Scientist: The target is a PadR family transcriptional regulator from Actinomycetota: MPTSDRTAQLRKGVLELAILAVLDRDECYSIEIIDRLGEHPALTATPGTVYPLLARLDKAEKVATRWAEAPGGPPRKYYRLTDEGRAALAEGSTAWTALSGAMHHILHLEGTE

The starting antibody Fv, numbered sequentially along its heavy (H:) and light (L:) chains, is: VH: QVQLQESGPGLVKPSETLSLTCTVSGFSYSWDEVHWVRQAPGKGLEWLGVIHDKGRKSYNTPFTSRLTISVDTSKNQFSLKLSSVTAADTAVYYCARHSVNLRVHWGQGTLVTVSS VL: EIVLTQSPDFQSVTPKEKVTITCRASQSVDYRLHWYQQKPDQSPKLLIKHADKLASGIPSRFSGSGSGTDFTLTINSLEAEDAATYYCQQTNDPPETFGQGTKLEIK

This is the structural model for those sequences.
Amino acid sequence: MPTSDRTAQLRKGVLELAILAVLDRDECYSIEIIDRLGEHPALTATPGTVYPLLARLDKAEKVATRWAEAPGGPPRKYYRLTDEGRAALAEGSTAWTALSGAMHHILHLEGTE
Amino acid sequence: QVQLQESGPGLVKPSETLSLTCTVSGFSYSWDEVHWVRQAPGKGLEWLGVIHDKGRKSYNTPFTSRLTISVDTSKNQFSLKLSSVTAADTAVYYCARHSVNLRVHWGQGTLVTVSS
Amino acid sequence: EIVLTQSPDFQSVTPKEKVTITCRASQSVDYRLHWYQQKPDQSPKLLIKHADKLASGIPSRFSGSGSGTDFTLTINSLEAEDAATYYCQQTNDPPETFGQGTKLEIK
């Protein structure tokens, strides 16, 4: 049974924030970002979804890129947070905490994961 | 206030190895990345390579077989070695520090002459 | 490797005039194009980062524009201290490259 369209729409609303959180731990190239998101099945995303989000973050100067040699492979473009990106992460985390708490209460999700 | 100073011999003989150091100070957290750039007398700027604070490097293609960039993190001292030099390697050599927000600081540069 | 071609190579200009220098890339560098000023016997100084962002401490008479392959540095009212050589630089693809330079002299 295919994943509902509602799950995909909810995921879009938070994927940008999730990308910022992944990069807060260490700089990553795009495939690593996708892999880190996929460690959480609800955040699984394709390159077709992640690349436009990275481009938007780059345009907004919330991330920066630099090329580096990589072990056993071609040079890769690494993404890392800027100061603007860290500020966006902090603001987004606060907003998410408020929103998720409100939704949990309104949806009566006591005792569920 | 980030400060950079290049040092090394002013004269190097053909076929030998050019060795330079760049001492970086004044950054409060991380040096991010240090670039090497050179400029032959009367000519334009030529990018040589970069070393990142994560240890990764990148070199300009013509130099991949002759150039080594390294860092001694205990001294914040960056090194450039260029082997098998010729007169074409005569230039002013600069080191430059780039932050993630692209704040850029250059050293004064040091002239290296390759001559018998 | 991406070749950056500046125009003109040299320009003699009168103070207070508007000066325009162009930089054309052999392939797209998106917005990762920067402008440097270099005076005789000095290190380069960053003027414009990311095509159109003024670097810290740089006078507002300097501005940049463009994206992709065609970029422009503008000095809106030239001052005597602006006599220098100007370089564009791309950092979109390794190796990073510089344009050949544009020398401005005061008439």
């Amino acid at each position: 049974m295919p994943t509902s369209d509602r799950t995909a729409q909810l995921r879009k609303g938070v994927l940008e924030l999730a990308i910022l959180a992944v990069l807060d731990r260490d700089e990553c190239y795009s495939i690593e970002i996708i892999d880190r998101l996929g460690e959480h099945p609800a955040l699984t995303a394709t390159p077709g979804t992640v690349y436009p989000l990275l481009a938007r973050l780059d345009k907004a100067e919330k991330v920066a890129t630099r090329w580096a040699e990589a072990p056993g492979g071609p040079p890769r473009k690494y993404y890392r947070l800027t100061d603007e990106g860290r500020a966006a992460l902090a603001e987004g985390s606060t907003a998410w905490t408020a929103l998720s708490g409100a939704m949990h209460h309104i949806l009566h999700l006591e005792g569920t994961e | 206030q980030v400060q950079l100073q290049e040092s090394g011999p002013g004269l190097v003989k053909p076929s030998e190895t050019l060795s330079l150091t760049c001492t970086v100070s004044g950054f409060s957290y991380s040096w991010d990345e240090v670039h090497w750039v050179r400029q032959a007398p009367g000519k334009g700027l030529e990018w040589l390579g970069v070393i990142h604070d994560k240890g990764r490097k990148s070199y300009n293609t013509p130099f991949t077989s002759r150039l080594t960039i390294s860092v001694d993190t205990s001294k914040n001292q960056f090194s450039l070695k260029l082997s098998s030099v010729t007169a074409a390697d005569t230039a002013v050599y600069y080191c430059a520090r780039h932050s993630v927000n692209l704040r850029v600081h250059w050293g004064q540069g040091t002239l290296v002459t390759v001559s018998s | 490797e991406i070749v950056l071609t500046q125009s003109p190579d040299f320009q003699s200009v009168t103070p207070k005039e508007k000066v325009t220098i162009t930089c054309r890339a052999s392939q797209s560098v998106d917005y990762r194009l920067h402008w440097y000023q270099q005076k005789p016997d000095q290190s380069p100084k960053l003027l414009i980062k990311h095509a159109d962002k003024l670097a810290s401490g740089i006078p507002s008479r300097f501005s940049g524009s463009g994206s992709g392959t065609d970029f422009t540095l503008t000095i809106n009212s030239l001052e005597a201290e602006d006599a220098a050589t100007y370089y564009c630089q791309q950092t979109n693809d390794p190796p990073e490259t510089f344009g050949q330079g544009t020398k401005l002299e005061i008439k």

Colleague: All structures and binding effects here are computed, not measured.

Scientist: Should I worry about aspartate in place of H:Glu33 and leucine in place of L:Tyr31?

Colleague: Yes, predicted binding is far worse, with no reliable pose. The glutamate formed salt bridges with the target's Arg66 and Arg80 (target residues carry no prefix), and the tyrosine hydrogen-bonded to Asp58. Aspartate is shorter and leucine has no hydroxyl, so either could contribute.

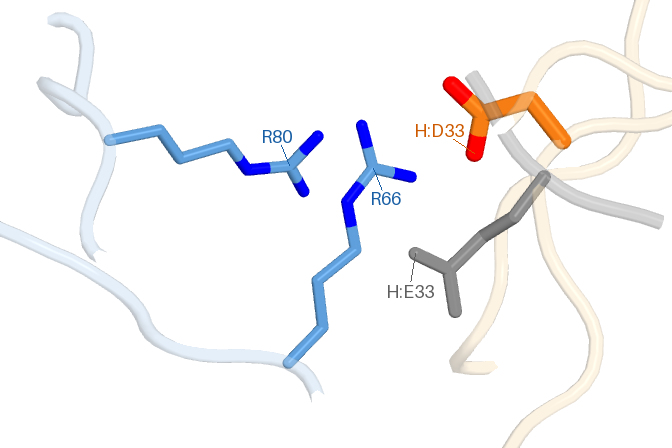
Aspartate in place of H:Glu33 near Arg66 and Arg80, with the old side chain gray, the new orange and target residues blue. Throughout, dashed lines are the polar contacts of just the one model drawn; the description keeps to bonds found in a majority of the models.

Scientist: Is binding weaker or stronger with tyrosine in place of H:Asp32, lysine in place of H:Ser99, glycine in place of L:Arg32 and glutamate in place of L:Asp93?

Colleague: Much weaker, the prediction says, and the placement is uncertain. H:Asp32 paired with Arg80 and L:Arg32 with Asp58, so removing both charges is a plausible cause. The other two positions made little contact.

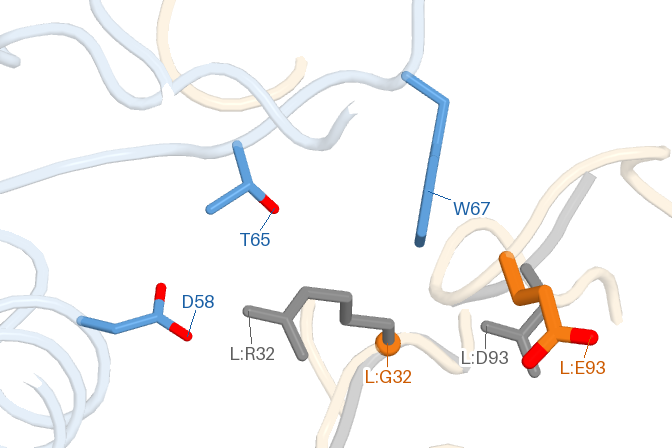
Glycine in place of L:Arg32 and glutamate in place of L:Asp93, overlaid on the earlier pose near Asp58, Thr65 and Trp67.

Scientist: Does phenylalanine in place of both H:Trp31 and L:Tyr31 tighten or loosen the modelled complex?

Colleague: It tightens the modelled complex, and this design becomes the running best. L:Phe31 trades hydrogen bonds to Asp58 for packing against Asp58 and Lys59, so the hydroxyl seems dispensable. L:His50 also gains a hydrogen bond to Glu61. Neither H:Trp31 nor its replacement makes lasting contact, though that mutation could act indirectly.

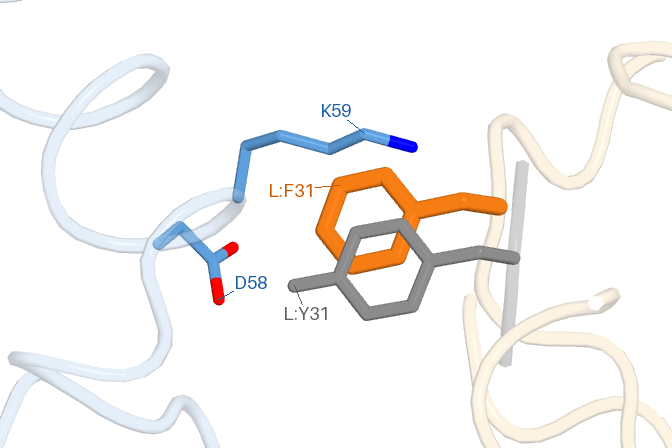
Phenylalanine in place of L:Tyr31, beside Asp58 and Lys59.

Scientist: Might lysine in place of H:Arg56, arginine in place of H:Lys57, isoleucine in place of H:Val100 and leucine in place of L:Pro94 wreck binding?

Colleague: Yes, it is predicted to worsen sharply, leaving no convincing pose. H:Arg56 paired with Glu27 while lying against Ala68 and Tyr78, which lysine may not manage without the flat guanidinium group. The valine's fit against Arg80 and Thr82, or the proline's against Trp67, could also suffer.

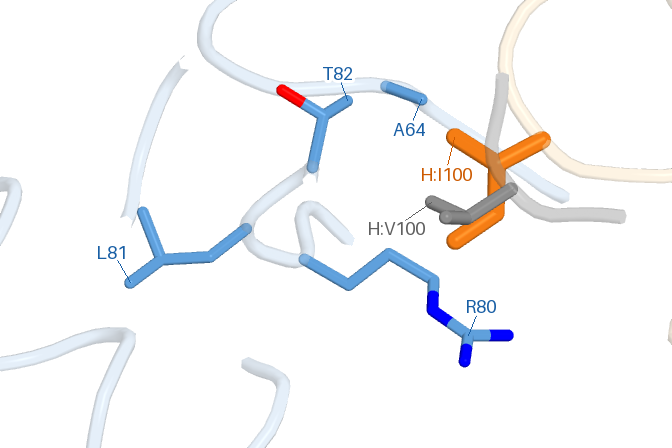
Isoleucine in place of H:Val100, near Ala64, Arg80, Leu81 and Thr82.

Scientist: Would glutamine in place of both H:Lys54 and H:Val100, threonine in place of L:Arg32 and arginine in place of L:His50 weaken or strengthen binding?

Colleague: Weaken it greatly in the model, which finds no dependable arrangement. The charges that paired H:Lys54 with Asp26 and L:Arg32 with Asp58 are gone, as is the histidine bonded to Glu61. Their effects can't be separated.

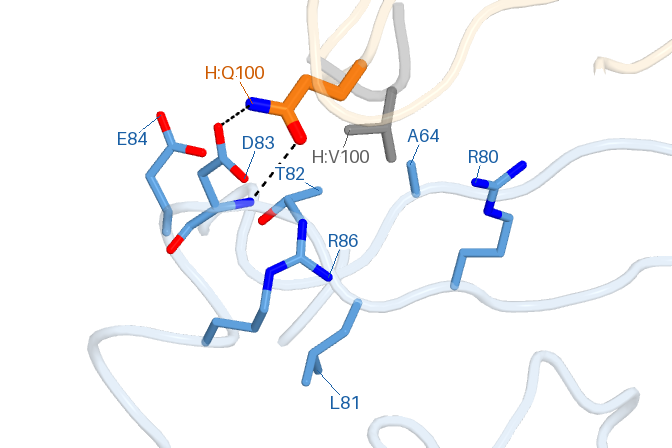
Glutamine in place of H:Val100, near Arg80, Thr82 and Asp83.

Scientist: Does phenylalanine in place of H:Ser58 make the complex tighter or looser?

Colleague: Far tighter, by prediction, so it joins the running best. Serine only grazed Trp67, whereas the ring rests against Trp67, Ala68, Glu69 and Pro75, and the backbone of H:Tyr59 gains a hydrogen bond to Glu69. The ring probably buries a largely nonpolar patch that serine was too small to cover.

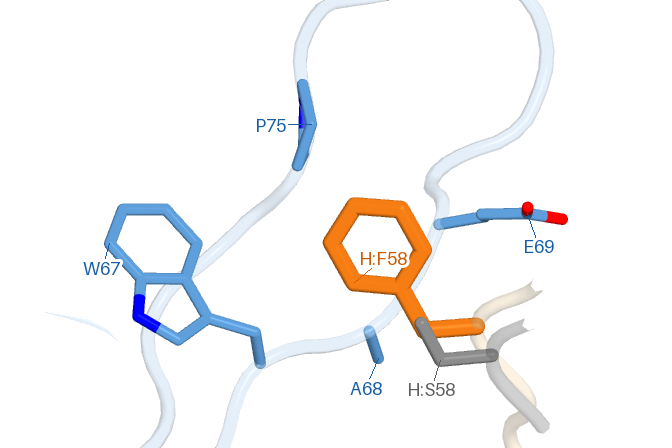
Phenylalanine in place of H:Ser58, beside Trp67, Ala68, Glu69 and Pro75.

Scientist: Is there a risk in isoleucine in place of H:Phe58, tryptophan in place of H:Tyr59, threonine in place of H:Ser99 and leucine in place of H:Val100?

Colleague: Yes, computed binding falls steeply. Isoleucine reaches the same residues as the ring, and leucine adds packing, but the H:Tyr59 backbone bond to Glu69 and the H:Asp32 salt bridge to Arg80 disappear. New contacts apparently don't compensate.

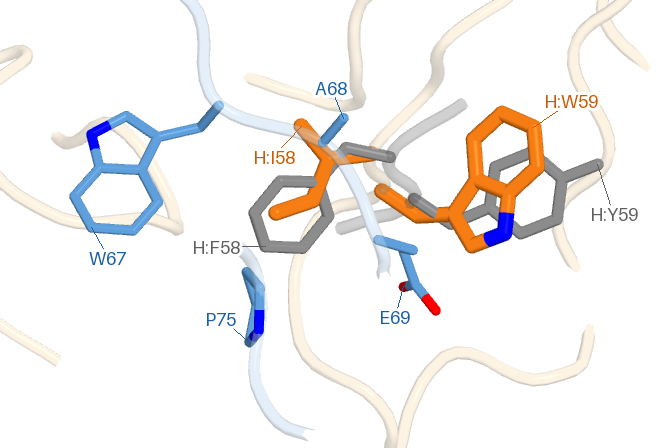
Isoleucine in place of H:Phe58 and tryptophan in place of H:Tyr59, near Trp67, Glu69 and Pro75.

Scientist: Is binding weaker or stronger with glutamine in place of H:Glu33, histidine in place of H:Arg56, threonine in place of H:Lys57 and glycine in place of L:Asp93?

Colleague: It is expected to be weaker. Glutamine bonds to the Thr65 backbone instead of pairing with Arg66, and histidine loses the arginine's hold on Glu27, Ala68 and Tyr78. Backbone bonds to Glu69 go too, and H:Phe58 leaves Trp67 and Ala68, suggesting that the loop slips.

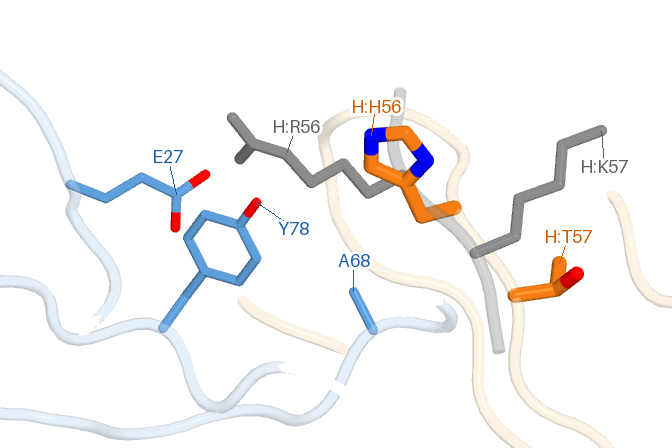
Histidine in place of H:Arg56 and threonine in place of H:Lys57, near Glu27, Ala68 and Tyr78.

Scientist: Do threonine in place of H:Lys57, methionine in place of H:Tyr59, lysine in place of L:Arg32 and phenylalanine in place of L:Asn92 tighten or loosen the complex?

Colleague: They tighten it in the model, and all four enter the running best. L:Lys32 keeps the Asp58 salt bridge and Thr65 hydrogen bond. The others still bond to Glu69 or Trp67 through their backbones, which may be why they accept new side chains. The contacts don't explain the gain.

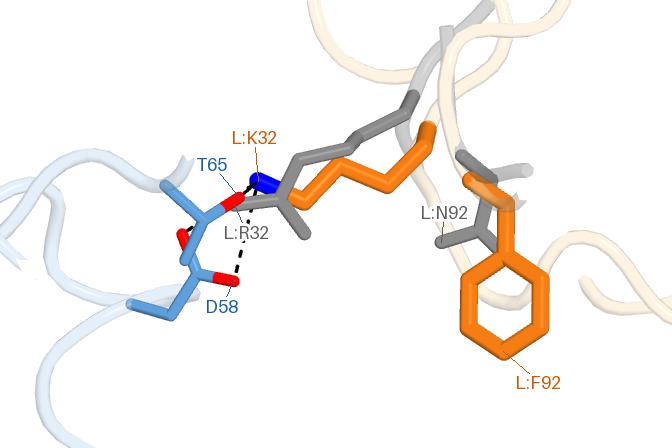
Lysine in place of L:Arg32 and phenylalanine in place of L:Asn92, with Asp58 and Thr65.

Scientist: Should tryptophan in place of L:Pro94 concern me?

Colleague: Yes, predicted binding is much worse. Tryptophan keeps the Trp67 contact and adds Pro74 and Pro75, but hydrogen bonds from H:Asp32 to Arg66 and H:His52 to Trp67 are lost. Its bulk, or the loss of proline's rigidity, may shift the interface.

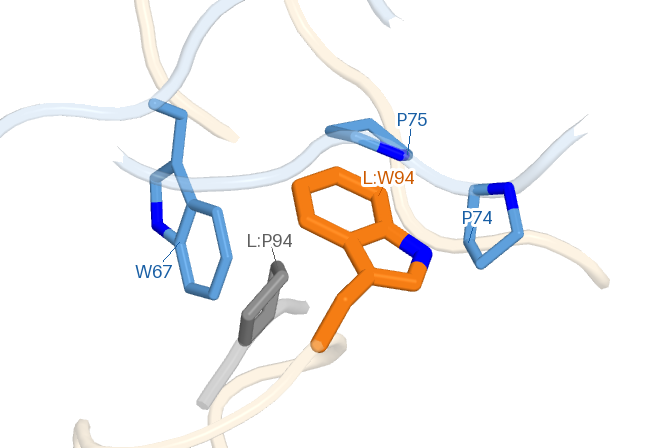
Tryptophan in place of L:Pro94, beside Trp67, Pro74 and Pro75.

Scientist: Would a design with tyrosine in place of H:His52 bind more weakly or more strongly than the running best?

Colleague: More weakly, the model suggests. Tyrosine keeps histidine's contacts with Arg66, Ala68 and the Trp67 backbone, and adds packing against Trp67. That offers no clear explanation, though the larger ring may fit less comfortably.

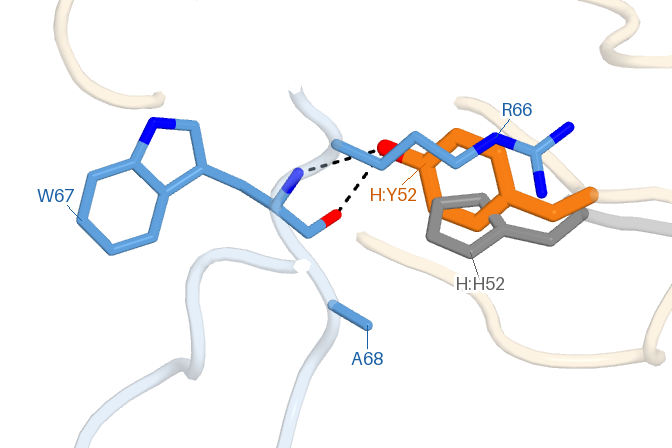
Tyrosine in place of H:His52, beside Arg66, Trp67 and Ala68.

Scientist: Does the complex tighten or loosen with tyrosine in place of both H:Asp32 and L:Lys32, leucine in place of H:His52 and glutamine in place of H:Arg56?

Colleague: It is predicted to loosen greatly, with no trustworthy pose. These mutations remove charged partners of Arg80, Asp58 and Glu27, plus the histidine bonded to Trp67, probably too much polar anchoring to lose together.

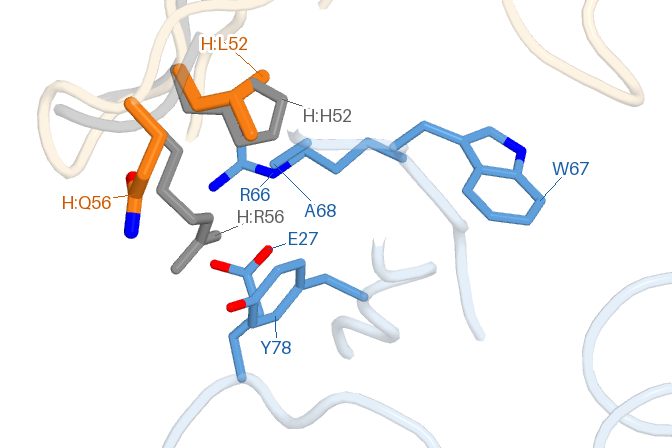
Glutamine in place of H:Arg56 and leucine in place of H:His52, overlaid on the earlier pose near Glu27, Arg66, Trp67 and Tyr78.

Scientist: Could aspartate in place of H:Glu33, valine in place of H:Arg56, glutamine in place of H:Val100 and histidine in place of L:Lys49 damage binding?

Colleague: Yes, a large loss is predicted. Aspartate still pairs with Arg66, but valine gives up Glu27 and Tyr78, and glutamine swaps packing against Arg80 and Thr82 for a hydrogen bond to Asp83. H:Asp32 also loses its bonds to both arginines, so the damage looks widespread.

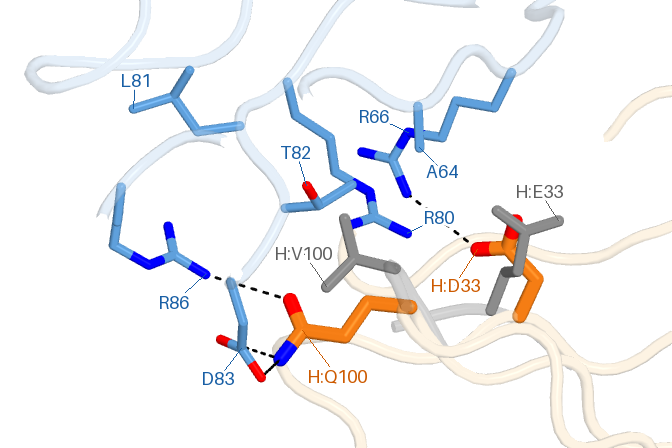
Glutamine in place of H:Val100 and aspartate in place of H:Glu33, near Arg66, Arg80, Thr82 and Asp83.

Scientist: Is binding weaker or stronger with arginine in place of H:Lys54 and tyrosine in place of L:Phe92?

Colleague: Probably neither; the predictions are roughly equal, so the running best stays. Arginine pairs with Glu27 as well as Asp26, and tyrosine keeps the backbone bond to Trp67. The extra salt bridge may only repay the cost of shedding water.

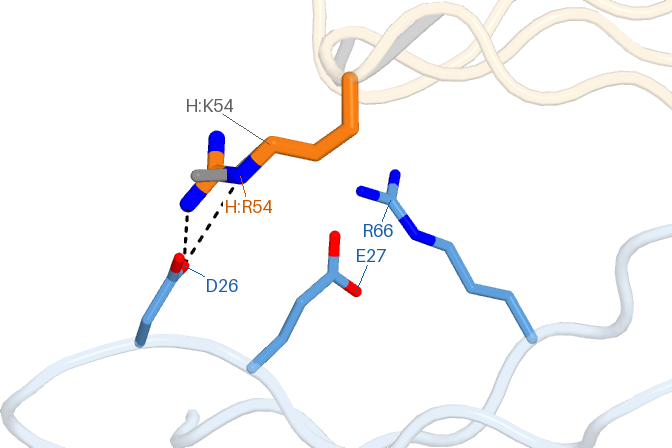
Arginine in place of H:Lys54, near Asp26, Glu27 and Arg66.

Scientist: Do tyrosine in place of H:Asp53 and tryptophan in place of H:Val100 tighten or loosen the complex?

Colleague: They loosen the modelled complex considerably. Aspartate paired with both Arg66 and Arg80, which tyrosine merely brushes. Tryptophan spreads onto Leu81, Asp83 and Arg86, while H:His52 and H:Phe58 lose contacts with Trp67. Lost charge, added bulk or both could be responsible.

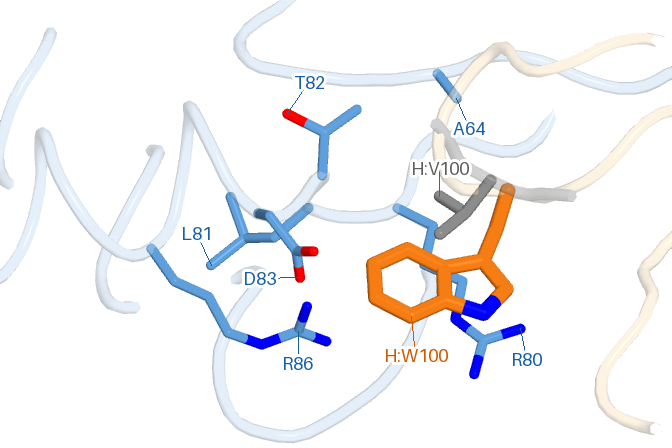
Tryptophan in place of H:Val100, near Arg80, Leu81, Thr82, Asp83 and Arg86.

Scientist: Should I worry about asparagine in place of both H:Asp32 and H:Ser99?

Colleague: Yes, binding is predicted to worsen. H:Asn32 hydrogen-bonds to Arg66 and Arg80 but cannot form a salt bridge, and H:Glu33 loses its own with Arg66. The serine hardly met the target and H:Asn99 makes no lasting contact, so the missing charge seems the likelier cause.

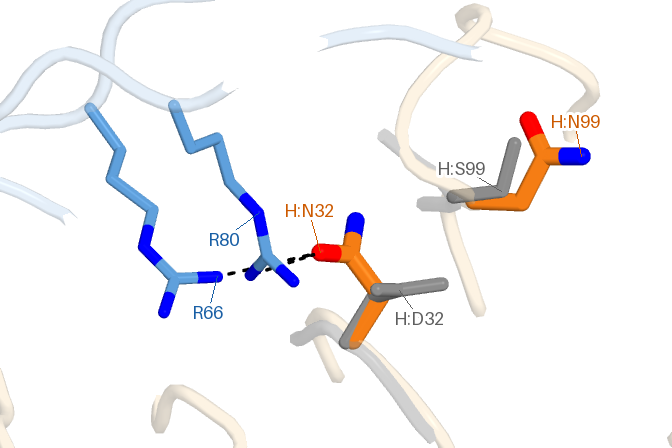
Asparagine in place of H:Asp32 and H:Ser99, with Arg66 and Arg80.

Scientist: Which design is best overall?

Colleague: The one carrying H:Phe31, H:Thr57, H:Phe58, H:Met59, L:Phe31, L:Lys32 and L:Phe92. Its interface is confidently modelled, and it is predicted to bind far better than the start: VH: QVQLQESGPGLVKPSETLSLTCTVSGFSYSFDEVHWVRQAPGKGLEWLGVIHDKGRTFMNTPFTSRLTISVDTSKNQFSLKLSSVTAADTAVYYCARHSVNLRVHWGQGTLVTVSS VL: EIVLTQSPDFQSVTPKEKVTITCRASQSVDFKLHWYQQKPDQSPKLLIKHADKLASGIPSRFSGSGSGTDFTLTINSLEAEDAATYYCQQTFDPPETFGQGTKLEIK

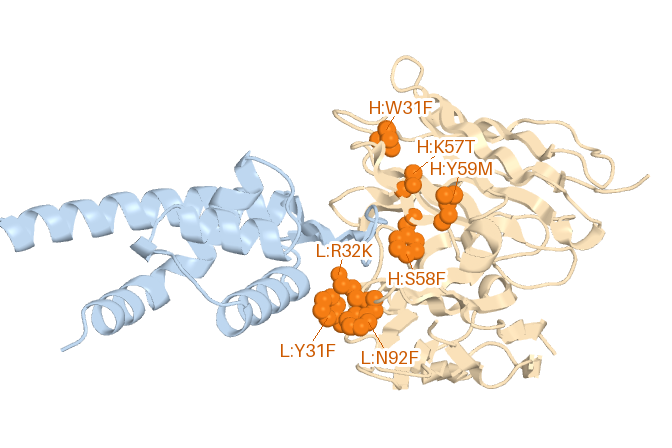
The final complex, with the target pale blue, the binder pale orange and mutated side chains as orange spheres.

Scientist: What does this target want from a binder?

Colleague: The predictions favor matched charges: acidic H:Asp32, H:Glu33 and H:Asp53 around Arg66 and Arg80, and basic H:Lys54, H:Arg56 and L:Lys32 facing Asp26, Glu27 and Asp58. They favor aromatic packing from H:Phe58 by Trp67 and Pro75, the only gain traced to a single mutation, and possibly from L:Phe31. Side chains seem freer to vary at H:Thr57, H:Met59 and L:Phe92, provided the backbone bonds survive.

They disfavor tyrosine in place of H:His52 and tryptophan in place of L:Pro94, despite the added packing. Every design that neutralized one of those matched charges or replaced the compact H:Val100 also fared worse, though always alongside other mutations.